Interviewer: What is the target, and where does the binder sit?

Designer: It is a DUF2892 domain-containing protein. The site is mostly helical, with a hydrophobic stretch beside a cluster of charged residues. All structures and binding outcomes here are computed, not measured.

Interviewer: The target sequence is: MALAETPYRVAEHTVDEVNWRIEEEMRERLRHYALYPEKIDQRLQELDEEWDIERTLEANAASLSLVGLTLGLAVNRKFLLFPVAISAFLLQHAIQGWCPPIPLFRRLGVRTQREIETERIALKILRSDFDEISHDVHPATVVNAVHR

The starting 74-residue minibinder is: SPHHSEEEARRQLAIALAKAGKAFQQAFFSMFEKNTERAGLSPEEHEERMREIRAIASGILDFISGFIEALEAQ

Predicted structure:
Amino acid sequence: MALAETPYRVAEHTVDEVNWRIEEEMRERLRHYALYPEKIDQRLQELDEEWDIERTLEANAASLSLVGLTLGLAVNRKFLLFPVAISAFLLQHAIQGWCPPIPLFRRLGVRTQREIETERIALKILRSDFDEISHDVHPATVVNAVHR
Amino acid sequence: SPHHSEEEARRQLAIALAKAGKAFQQAFFSMFEKNTERAGLSPEEHEERMREIRAIASGILDFISGFIEALEAQ
């Protein structure tokens, strides 16, 4: 029996459609900033503030686990099932890179760090940050251009 | 008595933690709303995503608030 070559079986049409939508939304934004390059600095600041999928999952799981533990200890021990379920989701995510809350977060527009950095680099290209980079430049110049 | 003092301390801790959890969840839903405003969506997609975010937020925040109110009324 063939094993999945990678973790993405195209079994969930909604997942593929959401990934396509995230990419298309980014491409539309890049078209907009190509026309309005003076707004790129503000957009880069917005990207600095954006939470990736890992941070969103971890922080949300931690905060809801605290509520569930509080309920389990203060009201009814059955509420401890929430922190247990959240821990199981986190374990599944650590092993497989996926858990049930992720499709919801993705549909709501939460991006991976790679996707956020893709837009950041594209915006820096549109801002001409790399026009002066050549094969012969000092590495510090390259690093400075990336961090600008 | 130690039983009553411990029970009141546990109740106050539960209230504080539930309020912190509520504040974190409010911050999360604010982040989703900001992302949606910054996404450059069509007006229809923007309204649909905001409606979903607000529905989820209302359910979670109302649940936590009801829990806090019940603890404070004891």

The first candidate changes F to N at position 28 and R to F at position 49. Binder F28 touches target N60, while R49 forms a salt bridge with target E25 and touches L108. How do you rate the pair?

Designer: Very harmful, most likely. No reliable pose is predicted. Losing both a nonpolar surface and a charge pair may explain it, but neither change can be blamed alone.

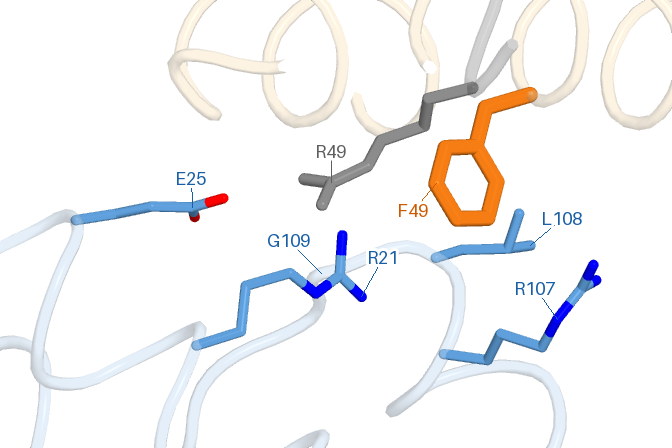
R to F at position 49, with the old side chain gray, the new one orange, and target R21, E25, R107, L108 and G109 blue. Here and below, any dashes link polar atoms that lie close in one sampled model; only those that persist from model to model count as bonds in the text.

Interviewer: In the binder's first helix, R10 grazes target L73. Would you keep or drop R to K at position 10?

Designer: Either way; predicted binding hardly shifts, so arginine stays. Lysine makes no lasting contact, and there was probably little to lose.

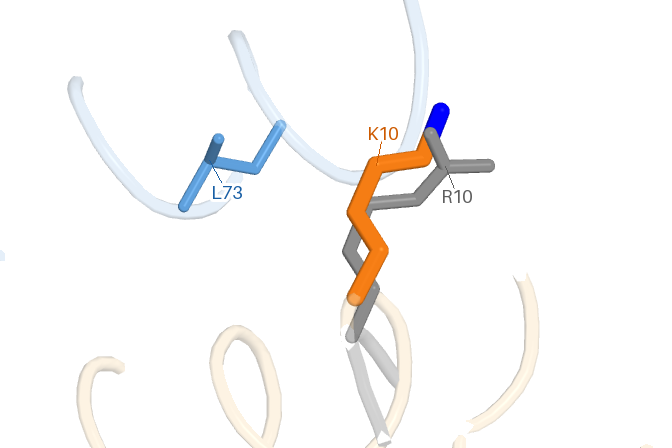
R to K at position 10, beside target L73.

Interviewer: In the binder's loop, L41 rests against target E25. What happens with L to Y at position 41?

Designer: Predicted binding stays put. Tyrosine also meets E25, and contacts gained and lost elsewhere may cancel.

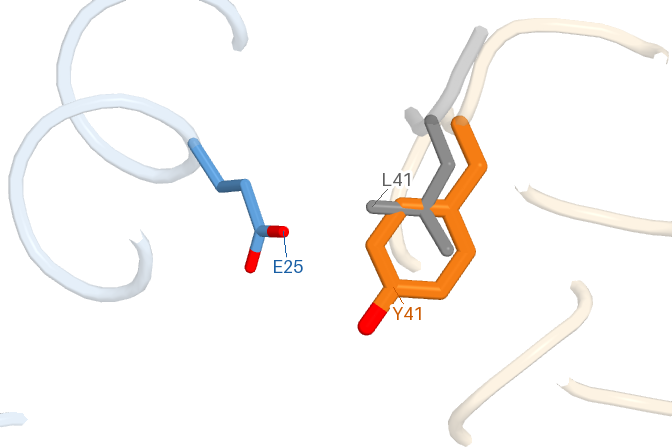
L to Y at position 41, beside target E25.

Interviewer: First-helix F32 contacts target T56, F105, L108 and V110. Does F to Y at position 32 strengthen or weaken the complex?

Designer: Neither, in the prediction. Tyrosine touches L108 and hydrogen-bonds to its backbone, perhaps offsetting the packing it gives up.

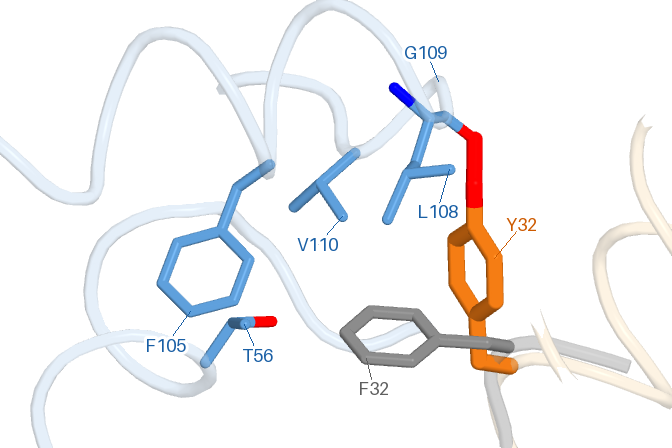
F to Y at position 32, with target T56, F105, L108, G109 and V110.

Interviewer: Would F to L at position 32, in that same patch, disrupt binding?

Designer: No, it greatly enhances predicted binding, and this becomes the parent sequence. Leucine only brushes target L108 and V110, while binder A27 and N35 now reach target W51 and E50, respectively. A side chain smaller than either ring may let the helix settle better.

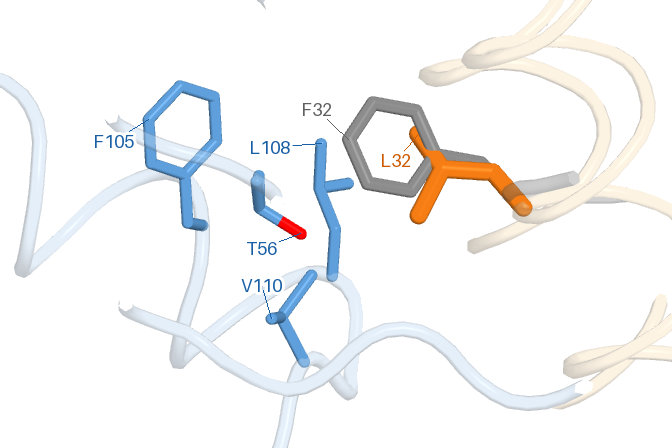
F to L at position 32, with target T56, F105, L108 and V110.

Interviewer: Next door, binder M31 lies against target W51. How do you rate M to Q at position 31?

Designer: Neutral, the predictions suggest. Glutamine touches target E50 and W51 and hydrogen-bonds to the E49 backbone, which may only repay the cost of taking its amide out of water.

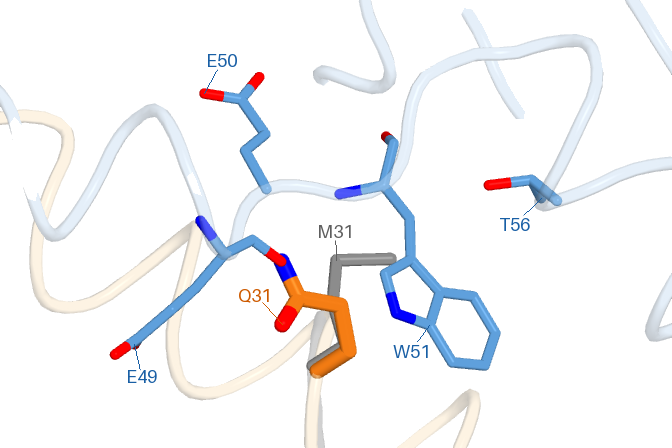
M to Q at position 31, with target E49, E50, W51 and T56.

Interviewer: First-helix F24 leans on target S63. Would you keep or drop F to G at position 24?

Designer: Keep it; predicted binding improves, so it joins the parent sequence. Glycine scarcely reaches S63, and binder I56 loses target L104. The contacts don't explain the gain, though the ring may have crowded the small polar serine.

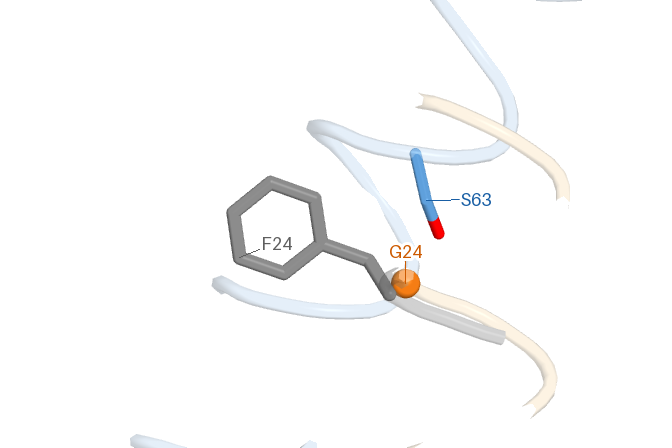
F to G at position 24, beside target S63.

Interviewer: Binder F28 now touches target W51, T56, N60 and F105, and second-helix F67 touches target T70, L71 and V75. What happens with F to M at position 28 plus F to L at position 67?

Designer: Predicted binding increases, and both carry forward. Methionine keeps the same partners, while leucine lets go of V75. Binder R10 and L13 gain target L73, and A14 gains a backbone hydrogen bond to target T70. Slimmer hydrophobic side chains may seat the helices better, but neither change earns the credit alone.

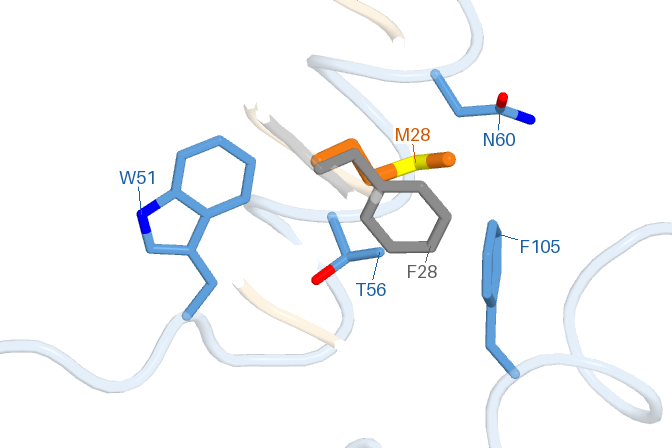
F to M at position 28, with target W51, T56, N60 and F105.

Interviewer: Second-helix R49 still pairs with target E25 and touches L108. Does R to W at position 49 strengthen or weaken the complex?

Designer: It weakens the modelled complex, so arginine stays. Tryptophan lies on target L108 and G109, but the salt bridge is gone and binder E45 sits near target E25. Those negative charges probably repel.

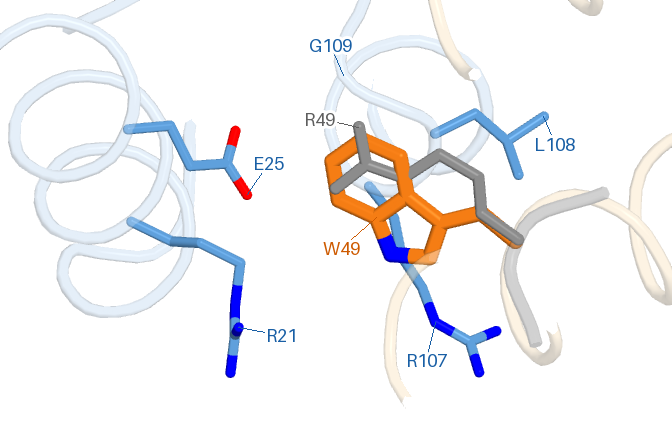
R to W at position 49, with target R21, E25, R107, L108 and G109.

Interviewer: Binder R10 now rests on target L73. Would R to M at position 10 disrupt binding?

Designer: No, predicted binding looks undisturbed. Methionine meets L73 too, suggesting this contact needs no charge.

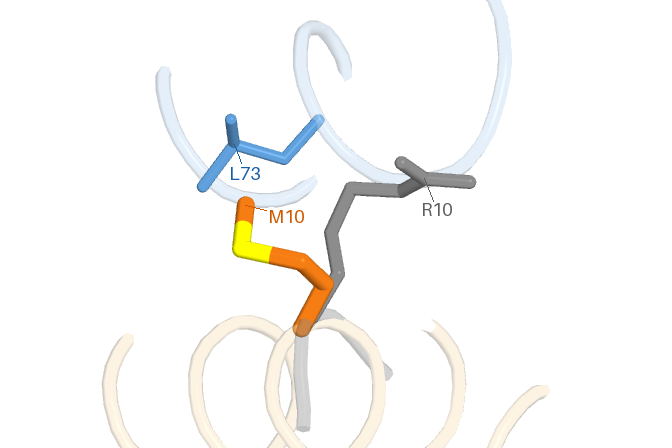
R to M at position 10, beside target L73.

Interviewer: Binder L67 contacts target T70 and L71. How do you rate L to I at position 67?

Designer: It is expected to be neutral. Isoleucine retains only L71, and that hydrophobic contact may suffice.

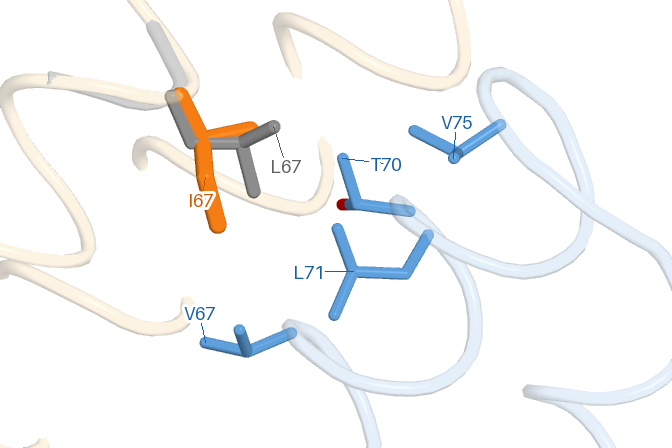
L to I at position 67, with target V67, T70, L71 and V75.

Interviewer: Binder M31 touches target E49 and W51, while second-helix E52 forms a salt bridge with target R107 and touches L108. Would you keep or drop M to V at position 31 with E to W at position 52?

Designer: Either way; computed binding barely moves, and the parent sequence stands. Valine holds W51, while tryptophan loses the bridge and just skims L108. That bridge seems dispensable, unless the changes offset each other.

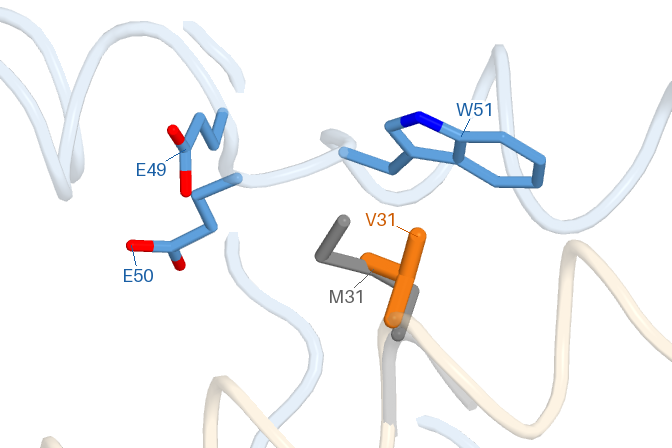
M to V at position 31, with target E49, E50 and W51.

Interviewer: Binder M28 sits among target W51, T56, N60 and F105. What happens with M to I at position 28?

Designer: Predicted binding holds steady. Isoleucine touches target W51, A59 and N60, and binder M31 picks up target T56, so the packing seems simply to redistribute.

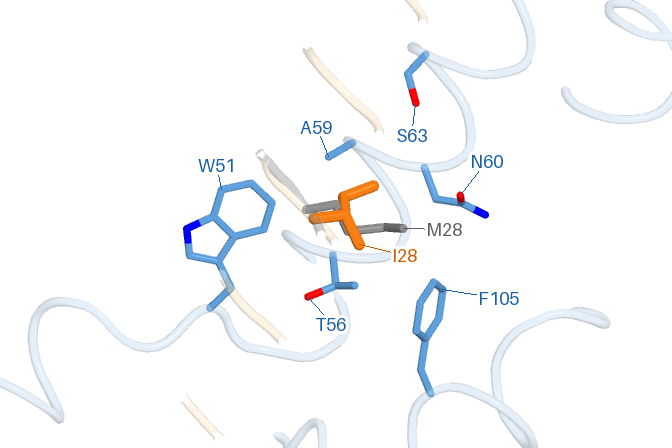
M to I at position 28, with target W51, T56, A59, N60, S63 and F105.

Interviewer: Second-helix G66 has no lasting target contact. Does G to A at position 66 strengthen or weaken the complex?

Designer: Neither, as modelled. Alanine makes no stable contact either, and its greater preference for helices brings no evident benefit.

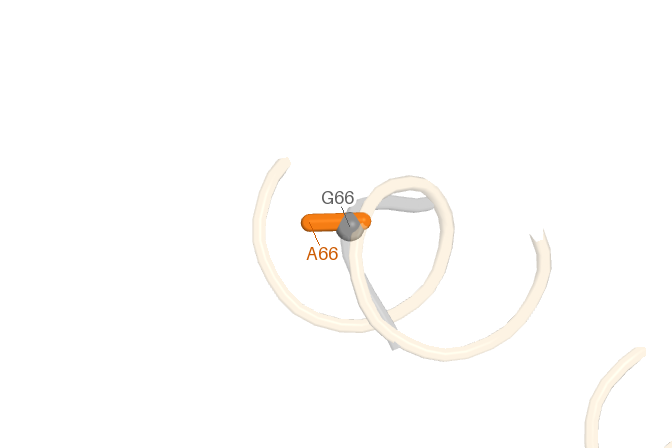
G to A at position 66, with no target residue close enough to draw.

Interviewer: First-helix G21 lightly brushes target S63, L66 and V67. Would G to K at position 21 disrupt binding?

Designer: Yes, predicted binding is severely disrupted, so glycine stays. Lysine presses against S63 and V67, while binder R10 and L13 lose target L73 and A14 loses its hydrogen bond to target T70. The long, charged side chain probably props that end of the helix away.

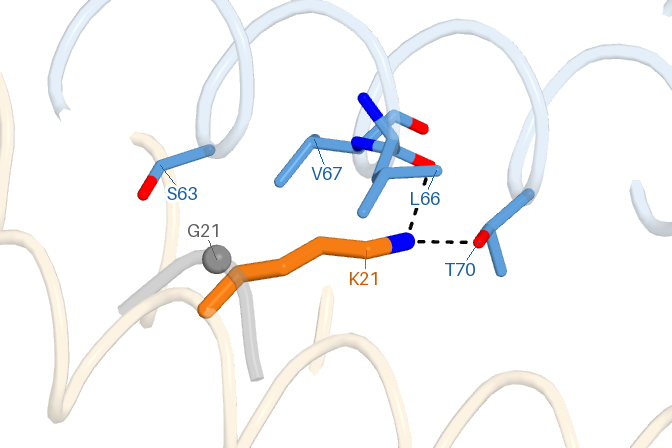
G to K at position 21, with target S63, L66, V67 and T70.

Interviewer: First-helix R38 touches target E46 and forms a salt bridge with E49. How do you rate R to Q at position 38?

Designer: Neutral, by prediction. Q38 keeps E46 and makes a backbone hydrogen bond to target R43. Binder K34 takes over the bridge to E49, which may compensate.

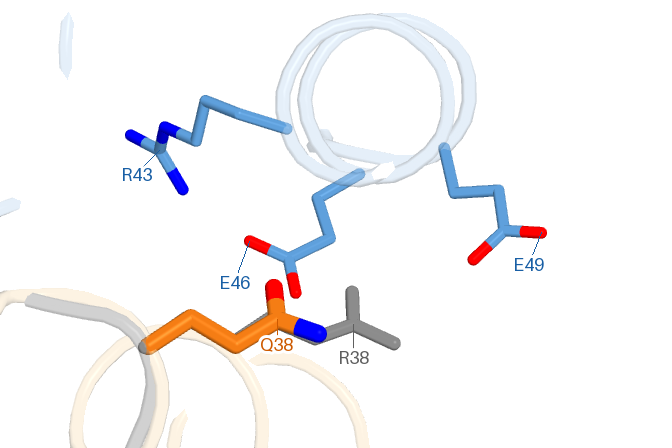
R to Q at position 38, with target R43, E46 and E49.

Interviewer: Binder G21 grazes target S63, L66 and V67, and M31 touches target E49 and W51. Would you keep or drop G to A at position 21 with M to Q at position 31?

Designer: Either way; predicted binding is about the same, and neither carries forward. Alanine fits against S63 and L66, and glutamine retains W51. There appears to be room for a methyl group at 21, at least in this pairing.

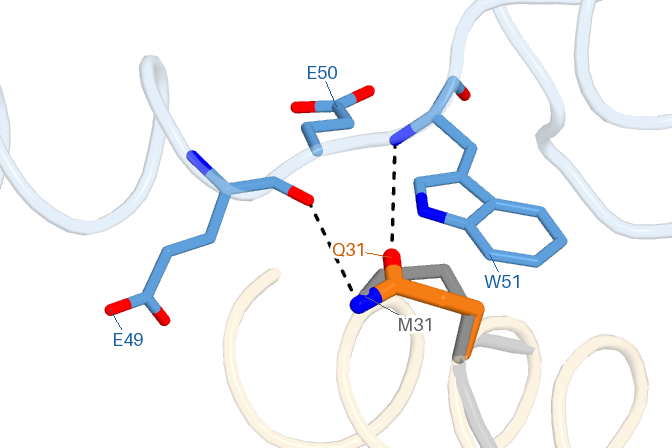
M to Q at position 31, with target E49, E50 and W51.

Interviewer: Which candidate is best overall?

Designer: The one with G24, M28, L32 and L67, each replacing a phenylalanine. It is predicted to bind far better than the start, with a confidently modelled interface.

Its sequence is: SPHHSEEEARRQLAIALAKAGKAGQQAMFSMLEKNTERAGLSPEEHEERMREIRAIASGILDFISGLIEALEAQ

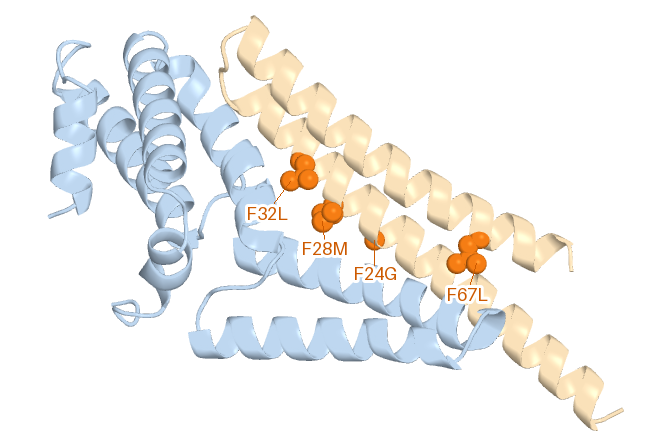
The whole final complex, with the target pale blue, the binder pale orange and side chains that differ from the start as orange spheres.

Interviewer: So what does this target want from a binder?

Designer: The predictions favor modestly sized side chains along the interface: leucine at 32, glycine at 24, methionine or isoleucine at 28 against target W51, and leucine or isoleucine at 67 against target L71. They also favor arginine at 49, opposite target E25. Binder L17, I53, I56, F63 and I64 add hydrophobic packing, and Q25 hydrogen-bonds to target N60 and S63, though no candidate varies these.

Binder positions 10, 31, 38, 41 and 66 tolerate the changes tried. The predictions argue against aromatic rings at 24, 32 and 49, and against a long, charged side chain at 21, where glycine or alanine fits.